# Tuning a Two-Helix Minibinder Against an Acyl-CoA Thioesterase

The target is an acyl-CoA thioesterase from the Bacteroidota/Chlorobiota group, and the sequence shown may be one domain of it. Enzymes of this family split acyl-CoA thioesters into free acids and coenzyme A.

Target sequence: MSKQLIDRKEITIRFSEVDSMAIVWHGNYVKYLEEGRESFGNRFGISYLDIYANKMMAPVVNMDISFKRQVKYGETIIVETKYIDQKAAKLVFNYRIYRKENNELVATATTTQVFIDLNYEMLLYPPEFALEWKRKMGLLEA

Starting design, a 68-residue minibinder: GYRPTISERQQLVAVQDGAYREAEEQAAREDTDDSEKEKKRRITRRAHKKIKKRAKKLRKRFEEEAAQ

The predicted pose of the binder on its target:
């Protein structure tokens, strides 16, 4: 049976992140997604530092964000980051961003990262550390 | 060595996605007594063979385009 890996990160909106109407400028959502991935990675053992320790990098190559509701200064959002399992040498995450106060969905997103080695060369197959990580998480048989 | 662009990296990953999908579809149509573990190994072996062949062709194309 497949196991779902989901992390939830709370972010309280700062003054520097809003426009003159106290509404979050949409460009800051890129940073909120990164905070979500960082939180996810630290919780489940697949952070950027974990990847780098295995002599790899995983740059973001695609990002899709859909905005549903405006968010204002002082509000708290919950970034729900869900890992979507893949057989190829990539990491895919789905995001749902909620307003904490009323659980209203304010944005959705998807990011795709691809694995490269430290010489910036592409991998043909998933790196062994990623397969080992999936086994530890219950996504692959031992 | 050659350093693929972001677009070229995505194309290589798409090759991987397609190879796994094709190998899975093939295995699903086969009438065998294989265990689930044997079936997964067969899928992986077939996918990796396709990936190696297609990735080599794709990389050759990228290098030719970069030389123009």
């Amino acid at each position: 049976m497949s196991k779902q890996l989901i992390d939830r990160k709370e972010i309280t909106i700062r003054f520097s992140e809003v426009d003159s109407m106290a509404i979050v400028w949409h460009g800051n959502y890129v940073k909120y997604l990164e905070e979500g991935r960082e939180s996810f990675g630290n919780r489940f053992g697949i952070s950027y530092l974990d990847i780098y320790a295995n002599k790899m990098m995983a740059p973001v190559v695609n990002m899709d964000i859909s905005f549903k509701r405006q968010v204002k200064y002082g509000e708290t959002i919950i970034v729900e980051t869900k890992y979507i399992d893949q057989k190829a040498a990539k990491l895919v995450f789905n995001y749902r961003i909620y307003r904490k106060e009323n659980n209203e969905l304010v944005a959705t997103a998807t990011t795709t990262q691809v694995f490269i080695d430290l010489n910036y060369e592409m991998l043909l197959y998933p790196p062994e550390f990623a397969l080992e990580w999936k086994r530890k998480m219950g996504l692959l048989e031992a | 060595g050659y350093r693929p662009t972001i677009s070229e990296r995505q194309q290589l990953v798409a090759v991987q996605d397609g190879a796994y999908r094709e190998a899975e579809e093939q295995a699903a149509r086969e009438d065998t007594d294989d265990s689930e573990k044997e079936k997964k190994r067969r899928i992986t072996r077939r996918a990796h063979k396709k990936i190696k062949k297609r990735a080599k062709k794709l990389r050759k194309r990228f290098e030719e385009e970069a030389a123009q």

The site on the target combines a strand segment, Val61 and Asn62, with several loops: Lys87 to Lys90, Val114, Ile116, Tyr120, Met122 to Pro126, and Glu141 with Ala142. It is largely nonpolar, with lysines along one edge and exposed backbone that can take hydrogen bonds.

The binder meets it with a short N-terminal loop and two helices. In the starting model, helix 1 supplies Ile6, Arg9, Gln10, Leu12, Val13, Gln16, Asp17, Tyr20 and Glu24. Helix 2 supplies Lys40, His48, Ile51 and Ala55. Arg3, in the loop, lies against the target's Tyr120.

All structures and binding outcomes here are computed estimates; none has been measured.

Each trial mutates the best design so far, and its mutations are kept only if the result becomes the new best.

## Trial 1: Lys50→Leu and Arg59→Met

Together, Lys50→Leu and Arg59→Met are predicted to strengthen binding, and both are carried forward. Both positions are in helix 2. Residue 50 has no steady contact with the target before or after, while Arg59 only grazes the target's Met122 and Met59 has no lasting contact. Elsewhere, the binder's Lys52 gains a backbone hydrogen bond to the target's Tyr125, but Gln16 loses a bond to the backbone of Leu123 and Glu24 loses its salt bridge with Lys87. These mixed changes do not clearly explain the gain, nor show which mutation matters.

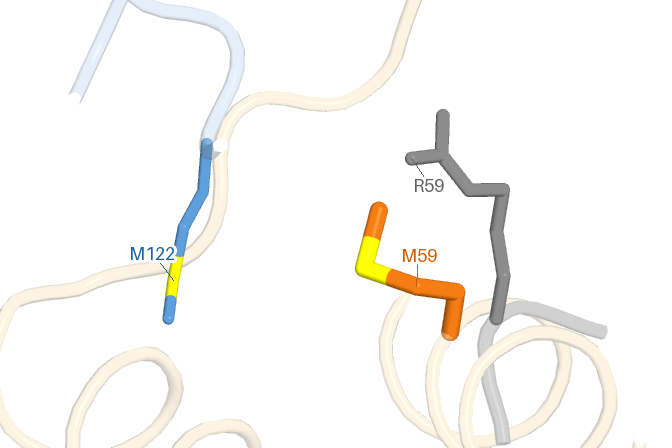
Close-up of Arg59→Met near the target's Met122, with the old side chain in gray, the new one in orange and the target in blue. Dashes in these pictures mark polar contacts in a single prediction; only those that persist from model to model count as bonds in the text.

## Trial 2: Arg3→Ala and Lys52→Ile

The pair Arg3→Ala and Lys52→Ile is predicted to weaken binding by a large margin, so neither is kept. In the best design so far, Arg3 lies against the target's Tyr120 and its side chain hydrogen-bonds to the backbone of Asn119. Lys52, in helix 2, bonds through its own backbone to Tyr125. The variant has no reliable modelled pose, so its new contacts cannot be read. Alanine's small side chain probably cannot replace what arginine does, but the pairing leaves the share of each mutation open.

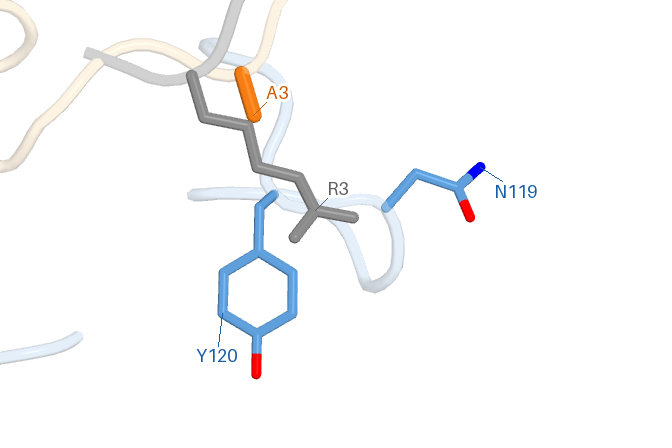
Close-up of Arg3→Ala beside the target's Asn119 and Tyr120.

## Trial 3: Arg9→Asp and Ile51→Tyr

Arg9→Asp and Ile51→Tyr are computed to be highly unfavorable in combination, and the best design so far stands. Arg9, in helix 1, rests on the target's Ile116 and Met122; Ile51, in helix 2, rests on Tyr125. No dependable pose emerges for the variant. A likely factor is that aspartate is short and charged, a poor match for the nonpolar side chains that arginine's long chain covers. The effect of tyrosine at 51 cannot be separated out.

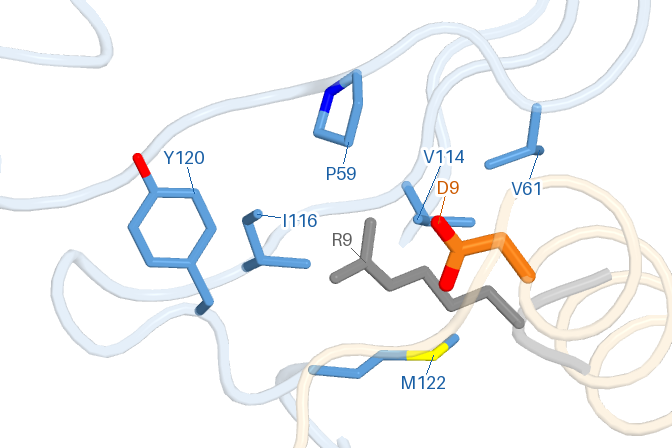
Close-up of Arg9→Asp among target residues including Val61, Ile116, Tyr120 and Met122.

## Trial 4: Ile6→Phe and Leu12→Ile

Binding is predicted to weaken with Ile6→Phe and Leu12→Ile, and both are dropped. The two positions sit in helix 1, and each keeps its main partner: residue 6 still contacts the target's Val61, and residue 12 still contacts Met122. The losses lie in helix 2, where Lys52 gives up its backbone bond to Tyr125 and Ala55 leaves Leu124. Yet Gln16, Glu24 and Ile51 all gain contacts. One possible reading is that the reshaped nonpolar side chains shift the helices slightly, but the contacts do not settle it.

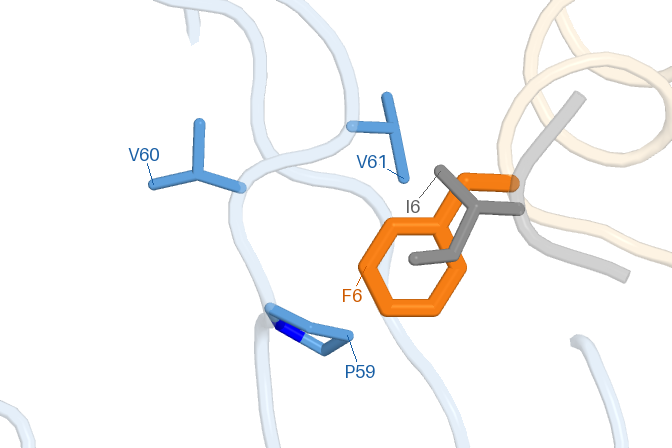
Close-up of Ile6→Phe against the target's Pro59, Val60 and Val61.

## Trial 5: Arg9→Asn and Tyr20→Phe

The double change Arg9→Asn and Tyr20→Phe is predicted to weaken binding greatly, and it is set aside. Before it, Arg9 covers the target's Ile116 and Met122, while Tyr20, further along helix 1, lies against Lys87 and Ala88. Afterward the model offers no trustworthy pose. Asparagine is uncharged, unlike the aspartate of trial 3, but just as short, so lost reach at position 9 may matter more than charge. Phenylalanine lacks tyrosine's hydroxyl, and its part in the result is unknown.

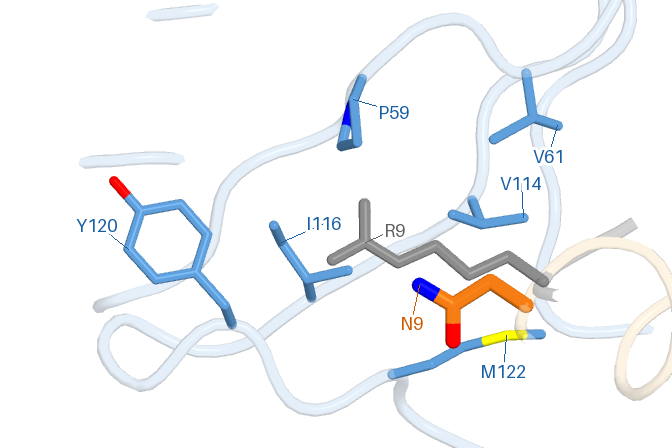
Close-up of Arg9→Asn among target residues including Val61, Ile116, Tyr120 and Met122.

## Trial 6: Asp17→Glu

Asp17→Glu, made alone, is computed to be strongly unfavorable, and aspartate stays. In helix 1, Asp17 forms a salt bridge with the target's Lys90. Glutamate carries the same negative charge on a longer side chain, yet the variant's pose is too uncertain to show whether the pairing survives. Since charge is unchanged, the likeliest reason is size: the extra length may not suit this spot.

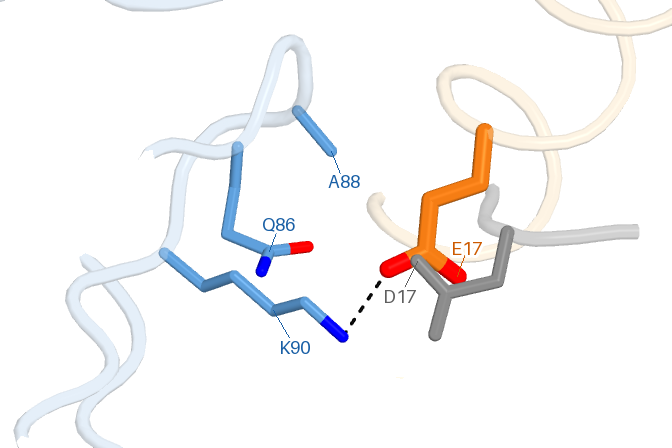
Close-up of Asp17→Glu near the target's Gln86, Ala88 and Lys90.

## Trial 7: Arg9→Met

Arg9→Met is predicted to strengthen binding and gives a new best design so far. Arginine at this helix 1 position touches the target's Ile116 and Met122; methionine keeps both and adds Val61. Methionine is long, like arginine, but uncharged and nonpolar, which probably suits a patch made of valine, isoleucine and methionine. Because this is a single mutation, the predicted gain belongs to it.

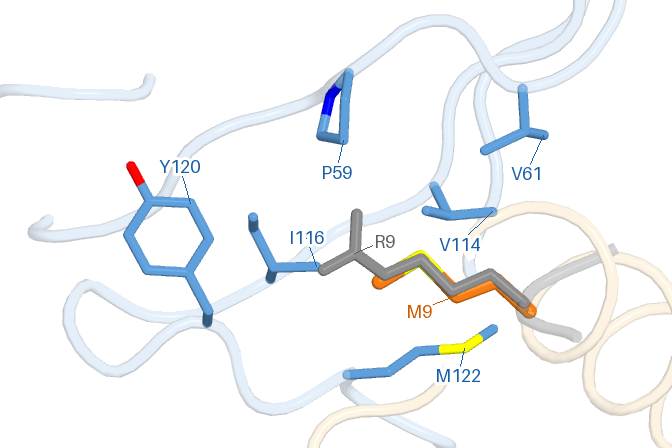
Close-up of Arg9→Met with target residues including Val61, Ile116 and Met122.

## Trial 8: Arg3→Glu and Lys52→His

With Arg3→Glu and Lys52→His, binding is predicted to weaken, and the best design so far is unchanged. Glu3 still lies against the target's Tyr120, but the side-chain bond from residue 3 to the backbone of Asn119 is gone. His52 only brushes Tyr125, without the backbone bond that Lys52 makes. Gln10 also loses its bond to the backbone of Val61. New contacts from Pro4 and Met9 apparently do not compensate for these lost hydrogen bonds, though the two mutations cannot be judged separately.

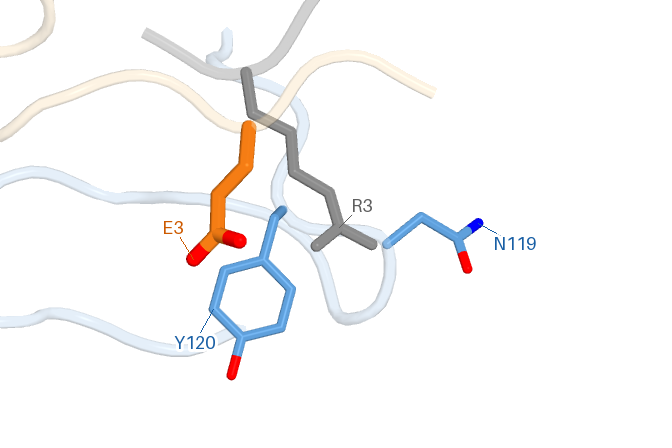
Close-up of Arg3→Glu beside the target's Asn119 and Tyr120.

## Trial 9: Ile43→Glu and Ile51→Thr

Ile43→Glu and Ile51→Thr are predicted, as a pair, to weaken binding severely; neither is adopted. Both lie in helix 2. Ile43 has no steady contact with the target, whereas Ile51 rests on Tyr125. The variant's pose cannot be trusted. Threonine is smaller and more polar than isoleucine, which may cost nonpolar contact at 51, but glutamate at 43 could also contribute, perhaps by disturbing the binder itself.

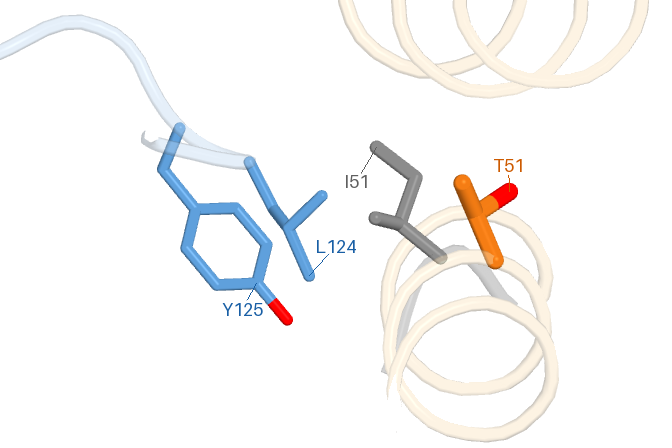
Close-up of Ile51→Thr near the target's Leu124 and Tyr125, with the variant laid onto the earlier design's pose.

## Trial 10: Ile6→Thr

Ile6→Thr is predicted to leave binding about the same, so isoleucine remains in the best design so far. Threonine occupies the same helix 1 position and still contacts the target's Val61. The one recorded loss is a backbone hydrogen bond from the binder's Gly1 to Glu121. Threonine and isoleucine are both branched next to the backbone, which may be why the contact with Val61 survives the change in polarity.

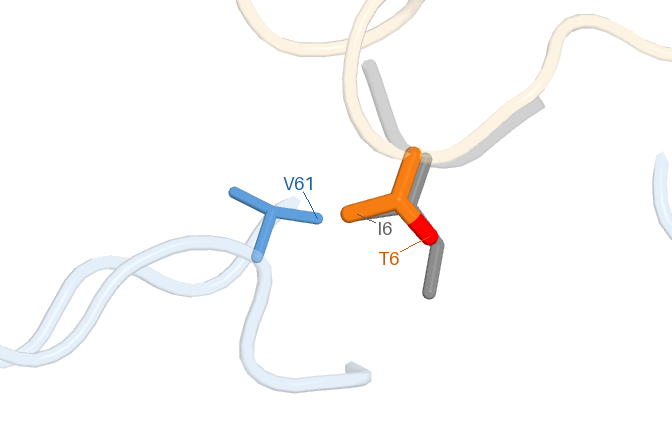
Close-up of Ile6→Thr against the target's Val61.

## Trial 11: Arg21→Glu and Leu50→Lys

The mutations Arg21→Glu and Leu50→Lys, the second of which undoes part of trial 1, are computed to be unfavorable and are not kept. Neither residue 21 in helix 1 nor residue 50 in helix 2 has a steady target contact in either version. Around them, Gly1 loses its bond to Glu121 and Ala55 leaves Leu124, while Gln16 and Ile51 gain contacts. The contacts do not explain the result. It is consistent with leucine being helpful at 50, but does not prove it.

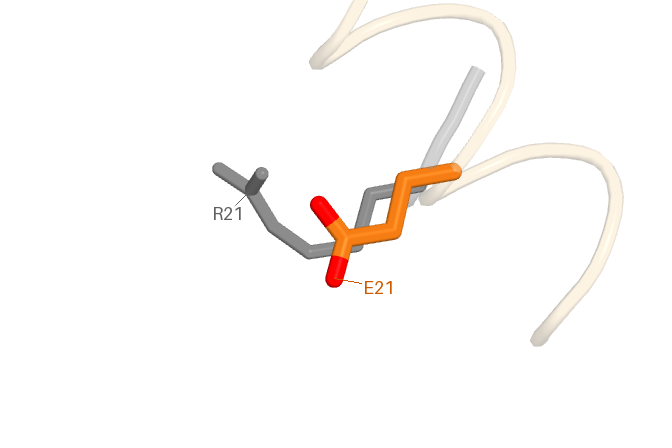
Close-up of Arg21→Glu, where no target residue is close enough to be drawn.

## Trial 12: Lys40→Arg

Lys40→Arg is predicted to make little difference to binding, and lysine is retained. At the start of helix 2, Lys40 has only a marginal contact with the target's Glu141, whereas Arg40 forms a salt bridge with it. Both side chains are long and positively charged, so the swap probably alters the local chemistry very little.

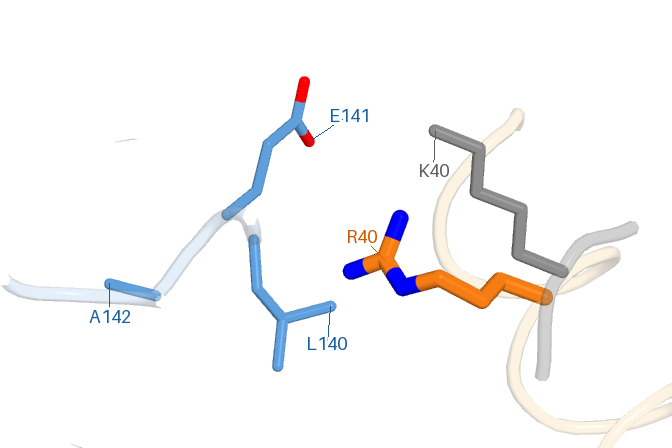
Close-up of Lys40→Arg near the target's Leu140, Glu141 and Ala142.

## Trial 13: Tyr20→Arg and Ile51→Arg

Tyr20→Arg and Ile51→Arg together are predicted to weaken binding by a wide margin, and both are rejected. Tyr20 lies on the target's Lys87 and Ala88, and its side chain hydrogen-bonds to the backbone of Lys87. Ile51 sits on Tyr125. No reliable pose is found for the variant. An arginine at 20 would probably be repelled by the positive charge of Lys87, while one at 51 replaces a nonpolar side chain with a charged one. How much each costs is unresolved.

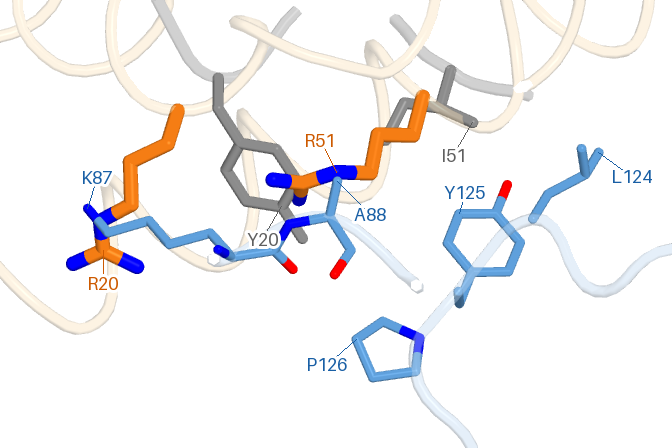
Close-up of Tyr20→Arg and Ile51→Arg near target residues including Lys87, Ala88 and Tyr125, with the variant laid onto the earlier design's pose.

## Trial 14: Met9→Val

Met9→Val is predicted to weaken binding greatly, so methionine stays. Met9 reaches the target's Val61, Ile116 and Met122; valine touches only Val114. Gln10 also loses its side-chain bond to the backbone of Val61, and Tyr20 loses Ala88. Valine is nonpolar too, so polarity cannot be the reason. Its shorter side chain probably cannot span the patch, which also fits the poor predictions for aspartate and asparagine here.

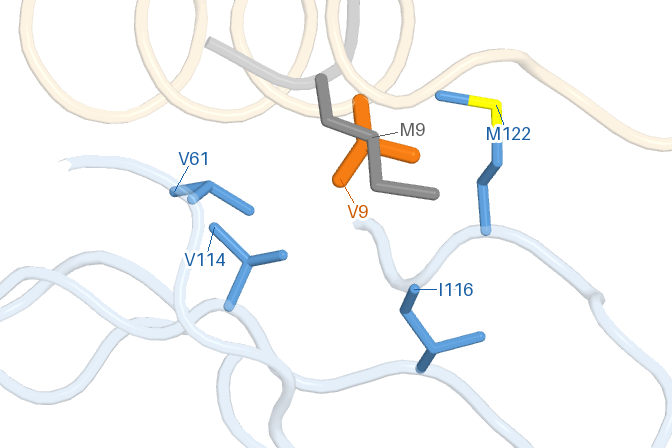
Close-up of Met9→Val with the target's Val61, Val114, Ile116 and Met122.

## Trial 15: Pro4→Leu and Gln16→Met

Pro4→Leu and Gln16→Met are jointly predicted to strengthen binding, and both enter the new best design so far. In the loop, Pro4 hardly meets the target's Met122, but Leu4 sits firmly against it. In helix 1, Gln16 contacts Ala88 and Leu124 and bonds to the backbone of Ala89 and Leu124; Met16 gives up those bonds but rests on Ala89 and Leu124. Ile51 also gains Leu124. Added nonpolar contact probably outweighs the lost hydrogen bonds, though neither mutation is tested alone.

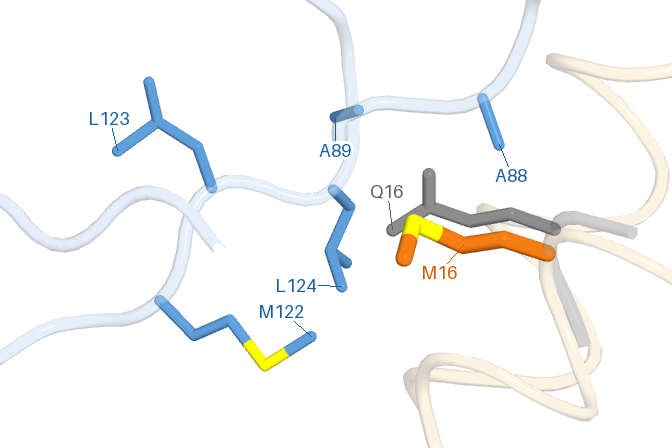
Close-up of Gln16→Met near target residues including Ala88, Ala89 and Leu124.

## Trial 16: Met16→Tyr and His48→Phe

The pair Met16→Tyr and His48→Phe is computed to be very unfavorable, and neither is carried forward. Met16 rests on the target's Ala89 and Leu124. His48, in helix 2, lies against Tyr125 and bonds to it through its own backbone. The variant's pose is unreliable, so the fate of these contacts is unknown. Both new side chains are bulkier than the ones they replace, and crowding is a plausible cause.

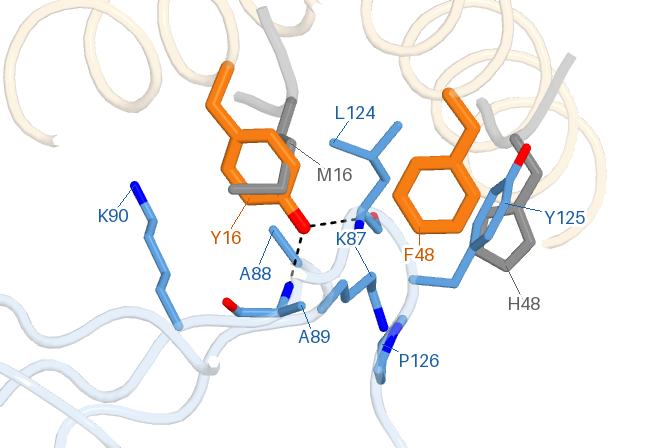
Close-up of Met16→Tyr and His48→Phe near target residues including Ala89, Leu124 and Tyr125.

## Trial 17: Val13→Glu and Lys52→Trp

Val13→Glu and Lys52→Trp are predicted to weaken binding when combined, and the best design so far holds. On contacts alone this is surprising. Val13, in helix 1, makes only slight contact with the target's Lys90, Val114 and Met122, while Glu13 forms a salt bridge with Lys90 and lies against Thr112 and Val114. Trp52 keeps the backbone bond to Tyr125. The contacts do not account for the loss, and a new salt bridge evidently does not guarantee a better prediction.

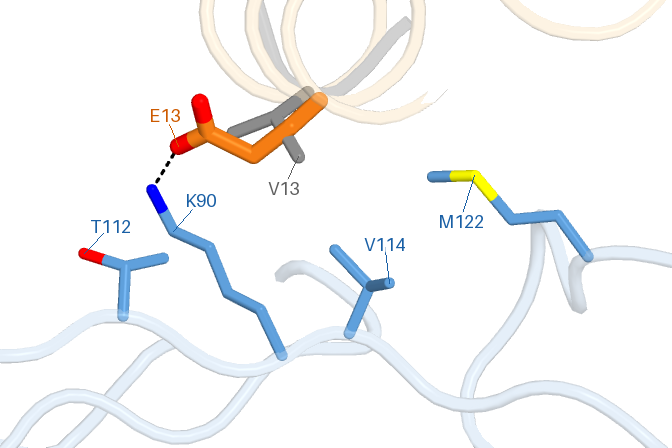
Close-up of Val13→Glu near the target's Lys90, Thr112, Val114 and Met122.

## Trial 18: Arg3→Gln

Arg3→Gln is predicted to have almost no effect on binding, and arginine is kept. In the loop, both residues lie against the target's Tyr120. Glutamine lacks arginine's charge but is still a fairly long polar side chain, so the shared contact may be what counts here, with the positive charge adding little.

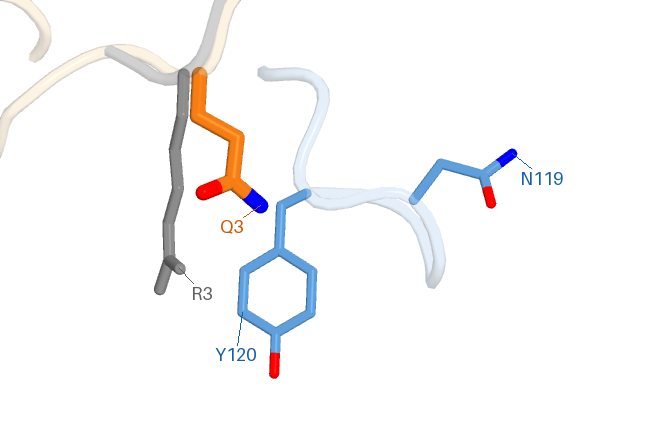
Close-up of Arg3→Gln beside the target's Asn119 and Tyr120.

## The Final Design

The overall best is the design from trial 15, carrying Pro4→Leu, Arg9→Met, Gln16→Met, Lys50→Leu and Arg59→Met. It is predicted to bind far better than the starting design, and its interface is modelled with confidence.

Final design: GYRLTISEMQQLVAVMDGAYREAEEQAAREDTDDSEKEKKRRITRRAHKLIKKRAKKLMKRFEEEAAQ

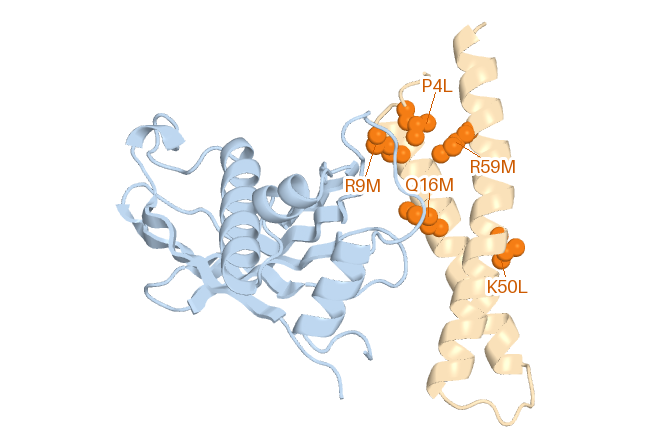
The whole final complex, with the target in pale blue, the binder in pale orange and the side chains that differ from the start as orange spheres.

## What This Target Wants from a Binder

The predictions favor a long, nonpolar side chain at position 9, facing the target's Val61, Ile116 and Met122. This is the clearest lesson: methionine improves on arginine in a single mutation, and valine in its place is much worse. Aspartate and asparagine also do badly there, though only in pairs. Nonpolar residues at 4 and 16 appear to extend the same surface toward Met122, Ala89 and Leu124, but their gain is shared.

At position 17, the predictions favor aspartate facing Lys90; even glutamate is strongly disfavored. Tyr20 beside Lys87, and Ile51 beside Leu124 and Tyr125, look worth keeping, since every variant containing a change at either does far worse, always alongside a second mutation. His48 and Lys52 bond to Tyr125 through their backbones, so helix 2 probably needs to hold its position there, but changes at both were tested only in pairs.

Some positions are tolerant. Threonine serves at 6, glutamine at 3 and arginine at 40 with little predicted change. Leucine at 50 and methionine at 59 came with a gain that target contacts do not explain.

What to avoid, on these predictions, is a short side chain at 9 or a longer acid at 17. Charge or added bulk at the nonpolar contacts also looks risky, and an extra salt bridge is not in itself a reason to expect tighter binding.